The starting design was a 67-residue minibinder with three helices, and modeling could not settle where it sat on its target, a bacterial DNA-binding transcriptional regulator of the MarR family.

Target sequence: MDQPDRPMTNQLSYALAAAHRRINASLNARLRGHGIQIEAWRLLEALESGQRFTMGELAEIVLMNPPALTKLVDRMVSDGLVHRQVAQSDHRKINVLTTALGRKRMMQIRREIEDQDASIQRQLGESDSQKLISLLQGIT

Starting design: EPGFFERMVRAVDEGRYSEAREVFREFIRYVRRLLSPEEVEEIIREQLAYYRENHPRLYEVLKEFLQ

Here is the predicted structure of the unmutated complex.
Amino acid sequence: MDQPDRPMTNQLSYALAAAHRRINASLNARLRGHGIQIEAWRLLEALESGQRFTMGELAEIVLMNPPALTKLVDRMVSDGLVHRQVAQSDHRKINVLTTALGRKRMMQIRREIEDQDASIQRQLGESDSQKLISLLQGIT
Amino acid sequence: EPGFFERMVRAVDEGRYSEAREVFREFIRYVRRLLSPEEVEEIIREQLAYYRENHPRLYEVLKEFLQ
């Protein structure tokens, strides 16, 4: 049953914030047992692509501000998930590579995230889910 | 809260070598909960190889774990 309508709850910005809050709470509960944050997983996935990034580029992919991303990278180095390379030809790009541990953890967490995403897609229907993703990506 | 590497480096810098080894054992126990014994050995070797190149004092304290 839908909740009674209110002017604020019919706004797109409200609907997006509420959905994000619910999805993140569910995902954080799943990931709590693994001891890893969703942002750390996004970082590992981005690095797996092989592409080199500036800090700003990576921050956008991970959905963090750059100071917070810097702290996350330092924590992940300390936890053995990534390591910094000594030699770097372009110092504007992040010189960070995944470790074997980081890659194995990434793959374990990927399954959890894909399972949750599949559950959301079944809830909405696959066709509507693809339409929704496309519409959200069009917001500027 | 500092992660495993920060704790080990601090311990070595302050001359607490037994503490650094104990933190590395804690790291190994953590990895063992997540991965097979073969994978754990791979991770230990990779991590120590990284320390050998980048943090030689820590490597000297931890190199006994290569066995």

Every structure here was computed, so read each effect on binding as a prediction, not a measurement. Each candidate was made by mutating the best design so far, and its mutations were carried forward only if it ranked higher.

## Candidate 1: F4H, Y30W, L35Q, E39Y

Together, F4H, Y30W, L35Q and E39Y were predicted to reduce affinity. They altered all three helices and the loop between the second and third. Neither this candidate nor the start could be placed reliably on the target, so contacts could not explain the loss.

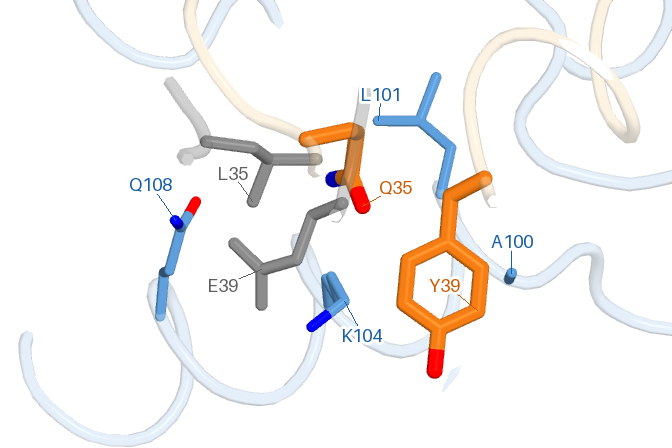
L35Q and E39Y near target Ala100, Leu101, Lys104 and Gln108, with old side chains in gray, new ones in orange and target residues in blue. Each close-up shows one of several predicted models, with close polar atoms joined by dashes; the text goes by what most predictions agree on, which may be fewer bonds.

## Candidate 2: E46D

With E46D installed, the design was expected to bind better, and it became the best design so far. The binder now had a defined position, with Asp46, in its third helix, resting against target Ala100 and hydrogen-bonding to that residue's backbone. Aspartate keeps glutamate's charge but is one methylene shorter, so it may have given up less freedom in making such a bond.

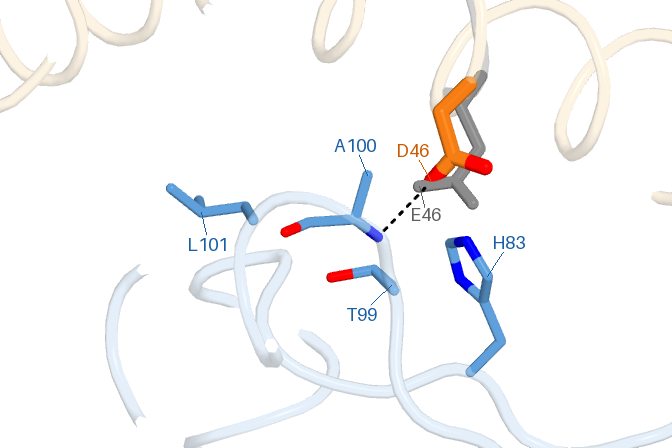
E46D beside target His83, Thr99, Ala100 and Leu101.

## Candidate 3: F5Y, F27L, L34F, E39N

Against the best design so far, the candidate with F5Y, F27L, L34F and E39N ranked far lower for predicted binding. Binder Phe5 had lain against target Val77 and Ser78, Phe27 against Leu101, and Leu34 against Arg105, while Glu39 had formed a salt bridge with target Lys104. The candidate had no dependable placement, and no single mutation could be blamed.

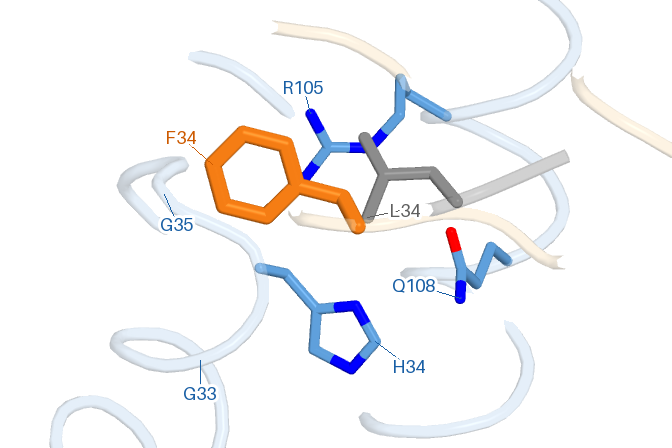
L34F with target His34, Arg105 and Gln108.

## Candidate 4: F4W, E39K

The prediction for F4W with E39K was reduced affinity. Binder Phe4 had shared a backbone-to-backbone hydrogen bond with target Ser78, but the binder's position now became uncertain. Reversing the charge at position 39 plausibly turned attraction to target Lys104 into repulsion, though the bulky tryptophan may also have mattered.

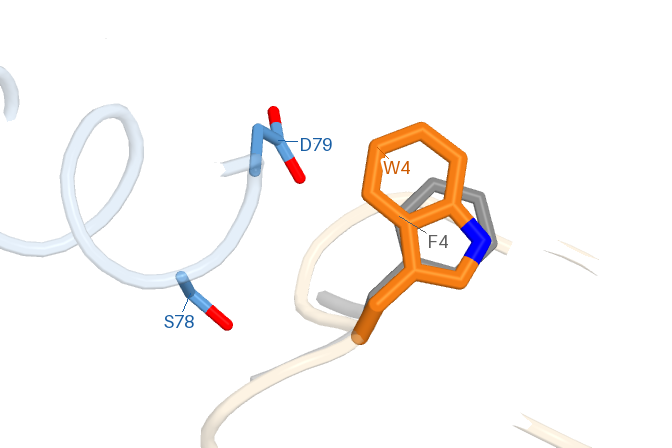
F4W near target Ser78 and Asp79, with the candidate laid onto the earlier design's pose.

## Candidate 5: F27E

With F27E in place, the design was modeled as a far poorer binder. Phe27, in the second helix, had covered target Leu101, and without it no convincing arrangement emerged. Burying a carboxylate against leucine strips away water and offers no polar partner in return, a likely reason for the loss.

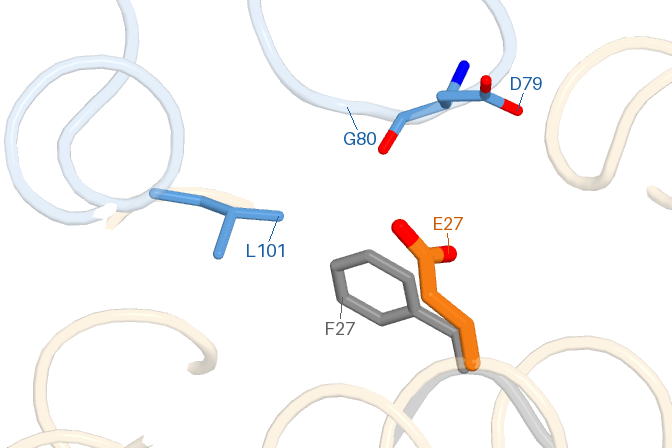
F27E overlaid on the earlier design's pose, near target Asp79, Gly80 and Leu101.

## Candidate 6: E39D

Compared with the best design so far, the E39D candidate ranked higher for predicted binding, and the mutation was kept alongside E46D. Asp39, in the third helix, lay against target Lys104 and formed a salt bridge with it, just as glutamate had. The contacts alone did not explain the gain, although a shorter side chain may have been easier to hold still.

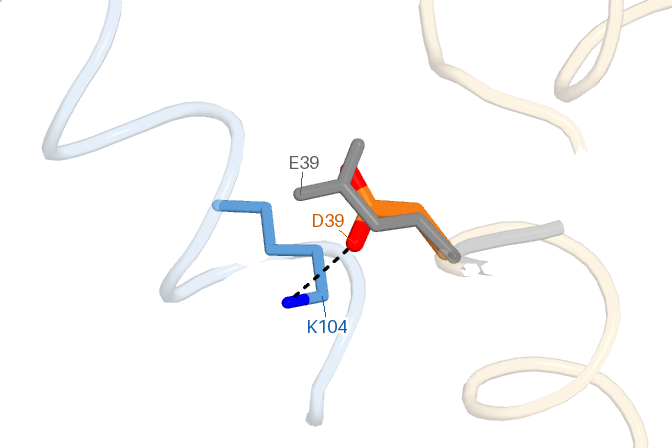
E39D next to target Lys104.

## Candidate 7: N54E

N54E was predicted to be roughly neutral for affinity and was not kept. Asparagine and glutamate both leaned on target Val86 from the third helix. Valine offers no charged partner, so the new carboxylate presumably had little to add.

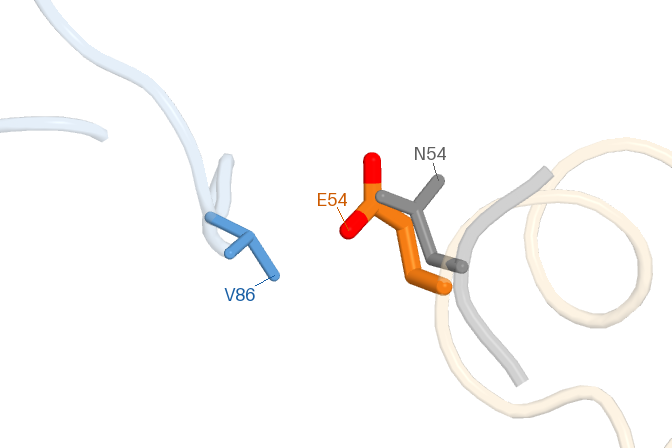
N54E next to target Val86.

## Candidate 8: F27Q, E42L, D46Q, Y50K

Carrying F27Q, E42L, D46Q and Y50K, the design was expected to bind far worse. Binder Glu42 had paired with target Lys104, and binder Tyr50 had met target His83 while hydrogen-bonding to the backbone of Arg84. These were replaced along with Phe27 and Asp46, and the binder lost its defined position. Any of the four mutations could have contributed.

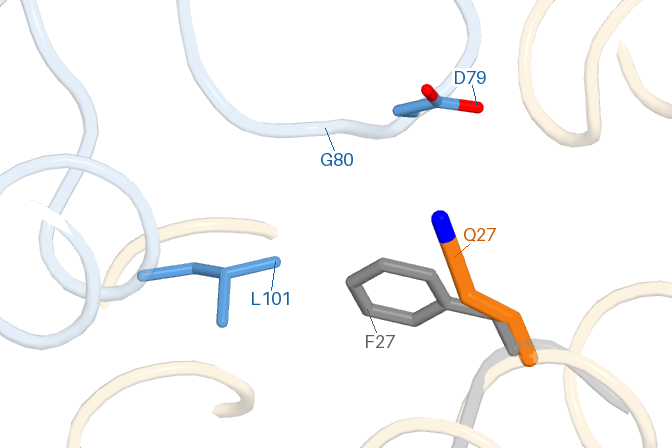
F27Q near target Asp79, Gly80 and Leu101, superimposed on the earlier design's pose.

## Candidate 9: L34D, I43M

Set against the best design so far, L34D with I43M ranked far lower for computed binding. Binder Leu34 had touched target Arg105, its backbone hydrogen-bonding to Gln108, and binder Ile43 had rested on target Ala100 and Leu101. The candidate could not be placed with confidence. An acid near arginine can look attractive, but aspartate lacks the nonpolar surface that leucine probably supplied.

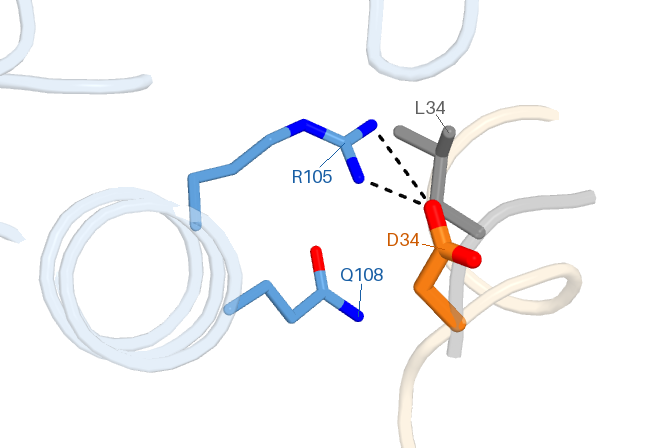
L34D beside target Arg105 and Gln108.

## Candidate 10: F27M

The computed effect of F27M was lower affinity. Whereas Phe27 had sat against target Leu101, methionine made no lasting contact with the target. It cost less than glutamate had, suggesting that hydrophobicity helped here but that the ring's broad, rigid shape mattered too.

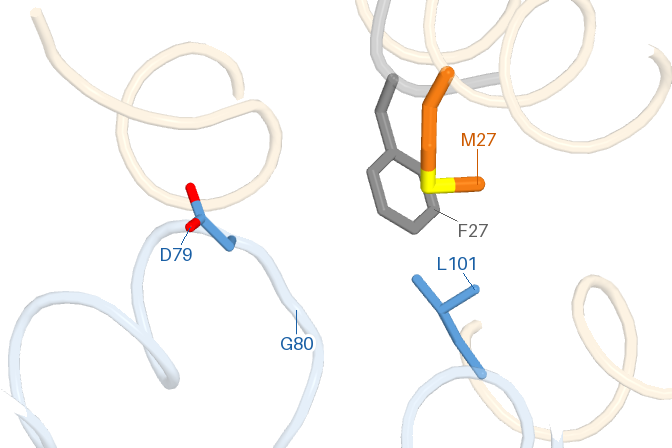
F27M with target Asp79, Gly80 and Leu101.

## Candidate 11: F27Y, D39H

With F27Y and D39H installed, the design was predicted to be a much weaker binder. Its position on the target became unclear. Tyrosine kept the ring but may have pushed a hydroxyl into a poorly hydrated spot, while histidine removed a negative charge that had paired with target Lys104. Their effects could not be separated.

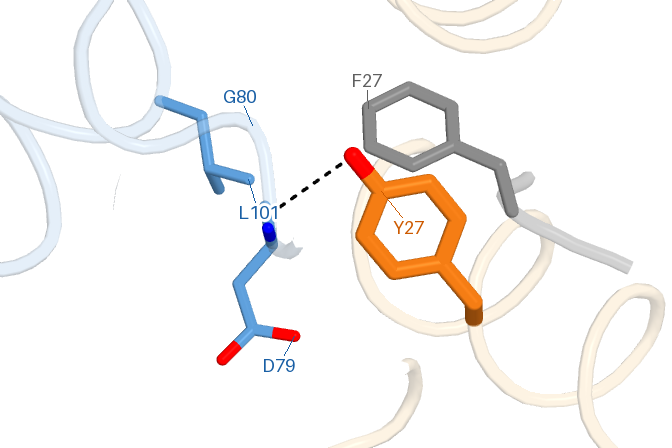
F27Y near target Asp79, Gly80 and Leu101.

## Candidate 12: V9W, Q47A

Relative to the best design so far, V9W with Q47A ranked lower for predicted binding. Binder position 9 had no consistent target contact before or after, and alanine gave up Gln47's faint touch on target Gly80 and Thr99. Elsewhere, binder Phe5 reached target Gly80, but Phe4 lost its backbone bond to target Ser78, and binder Val31 and Leu34 left target Leu101 and Arg105, respectively. The binder may have shifted as a whole.

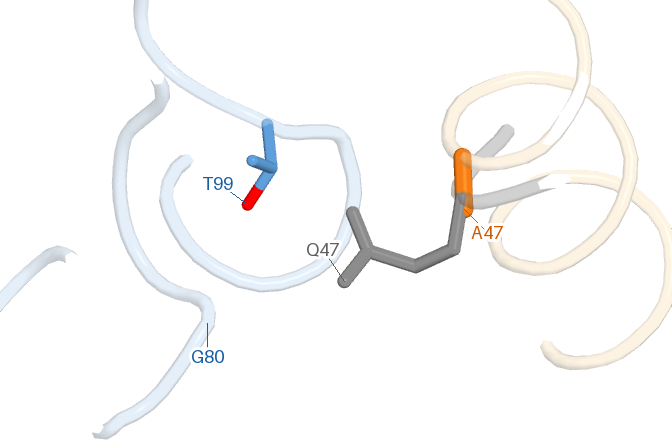
Q47A beside target Gly80 and Thr99.

## Candidate 13: L35D, I43M

L35D with I43M was predicted to reduce affinity sharply. Binder Leu35 had reached target Lys104 from the loop, and Ile43 had covered target Ala100 and Leu101; afterward there was no reliable fit. Both candidates containing I43M had now fared badly, but each also traded a leucine for aspartate, leaving the cause unresolved.

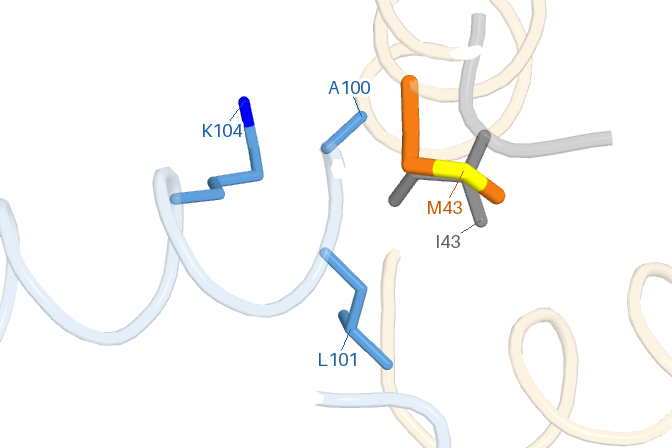
I43M with target Ala100, Leu101 and Lys104.

## Candidate 14: F27D, L34M, E42D, N54H

Bearing F27D, L34M, E42D and N54H, the design was expected to bind much less well. All four original residues had touched the target, and the candidate found no clear position. By analogy with F27E, an acid facing target Leu101 was a likely contributor, though it was not isolated here.

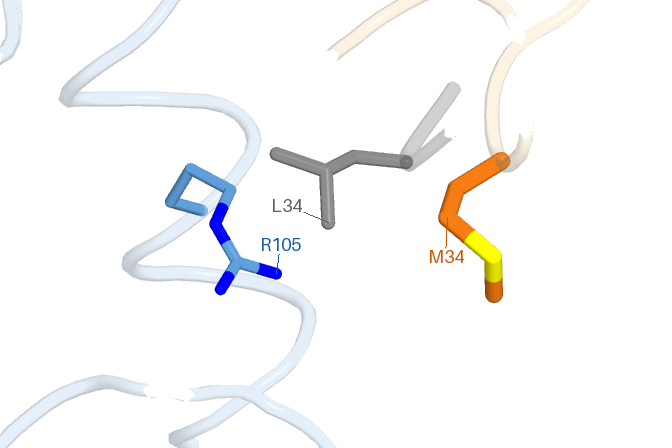
L34M near target Arg105, with the candidate placed on the earlier design's pose.

## Candidate 15: E42D

Benchmarked against the best design so far, E42D ranked lower for modeled binding. Glu42, in the third helix, had touched target Ala100 and formed a salt bridge with Lys104, whereas Asp42 held neither contact. The same shortening that helped at positions 39 and 46 apparently left this carboxylate out of reach.

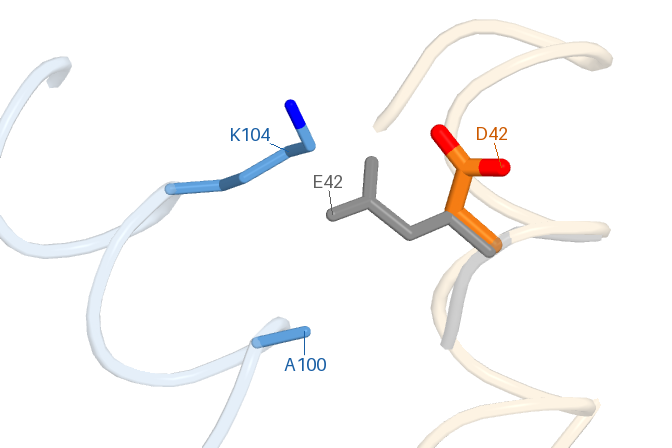
E42D beside target Ala100 and Lys104.

## Candidate 16: F4E, F5L, L34V, L35Q

The prediction for F4E, F5L, L34V and L35Q was a large drop in affinity. The binder's phenylalanines had sat by target Ser78, and its leucines against target Lys104 and Arg105. No trustworthy placement remained, perhaps because nonpolar bulk was removed from both areas at once.

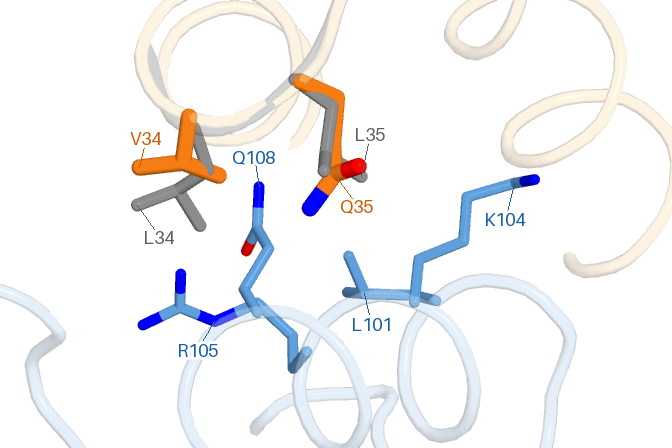
L35Q and L34V near target Leu101, Lys104, Arg105 and Gln108.

## Candidate 17: E6K, L35F

With E6K and L35F installed, the design was predicted to bind better, and both were kept. Leu35 had met only target Lys104, but Phe35 spread across Leu101, Lys104, Arg105 and Gln108 on one helix face. Binder Ile43 also gained contact with Lys104, and the backbone of Lys6 hydrogen-bonded to target Ser78, where Glu6 had made no stable contact. The ring probably suited the leucine and the hydrocarbon stems of its long polar neighbors, although neither mutation was tried alone.

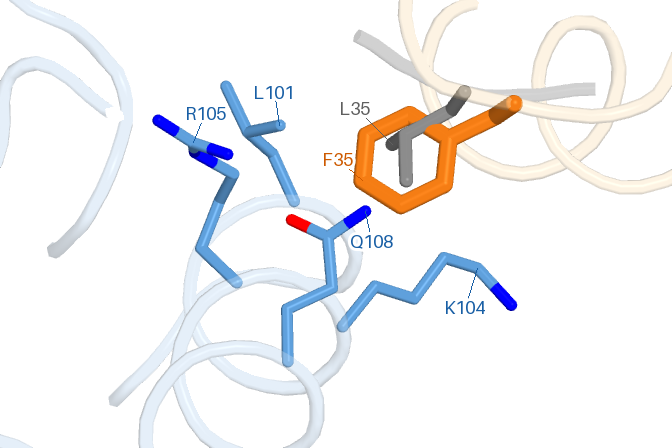
L35F with target Leu101, Lys104, Arg105 and Gln108.

## Candidate 18: E1G, F4Y, V9F, V31N

Against the best design so far, the candidate with E1G, F4Y, V9F and V31N ranked higher for predicted binding, and all four were kept. Binder residue 1 grazed target Asp79 instead of Arg75, Tyr4 preserved the backbone bond to target Ser78, position 9 still lacked a steady partner, and Asn31 only brushed target Leu101, where valine had rested.

The backbone hydrogen bond of binder Gly3 moved from target Ser78 to Asp79, and Lys6 lost its bond to Ser78. Binder Phe5 exchanged target Val77 for Asp79 and Gly80. This resettling of the N-terminus may have produced the gain, but no one mutation could be credited.

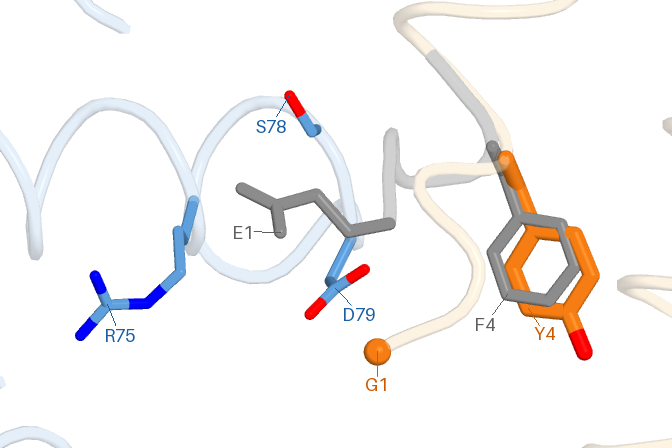
F4Y and E1G near target Arg75, Ser78 and Asp79.

## What this target wanted from a binder

Candidate 18 was the best design overall and ranked far above the start for predicted binding. It carried E1G, F4Y, E6K, V9F, V31N, L35F, E39D and E46D.

Final design: GPGYFKRMFRAVDEGRYSEAREVFREFIRYNRRLFSPEDVEEIIRDQLAYYRENHPRLYEVLKEFLQ

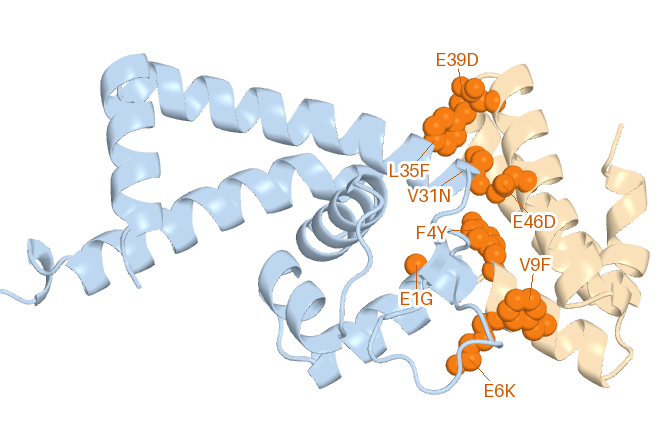
The whole final complex, with the target in pale blue, the binder in pale orange and side chains that differ from the start as orange spheres.

The predictions favored nonpolar cover for the target helix bearing Leu101, Lys104, Arg105 and Gln108, supplied by binder Phe27, Leu34, Phe35 and Ile43. The evidence was clearest for phenylalanine at 27, where even methionine fell short.

Beside that patch, they favored acids of particular lengths: aspartate at 39 and glutamate at 42 for target Lys104, and aspartate at 46 for the backbone of target Ala100. Binder residues 3 to 6 met the target from Ser78 to Gly80, largely through backbone hydrogen bonds and Phe5's packing. Polar Gln47 bonded to the backbone of target Gly80, and aromatic Tyr50 and Tyr51 lay against target His83.

The predictions disfavored an acid or a flexible chain at binder position 27, and a shortened acid at 42. Less certainly, because these mutations came in groups, they also argued against removing the negative charge at 39, replacing Leu34 or Ile43, or putting a polar side chain at 35.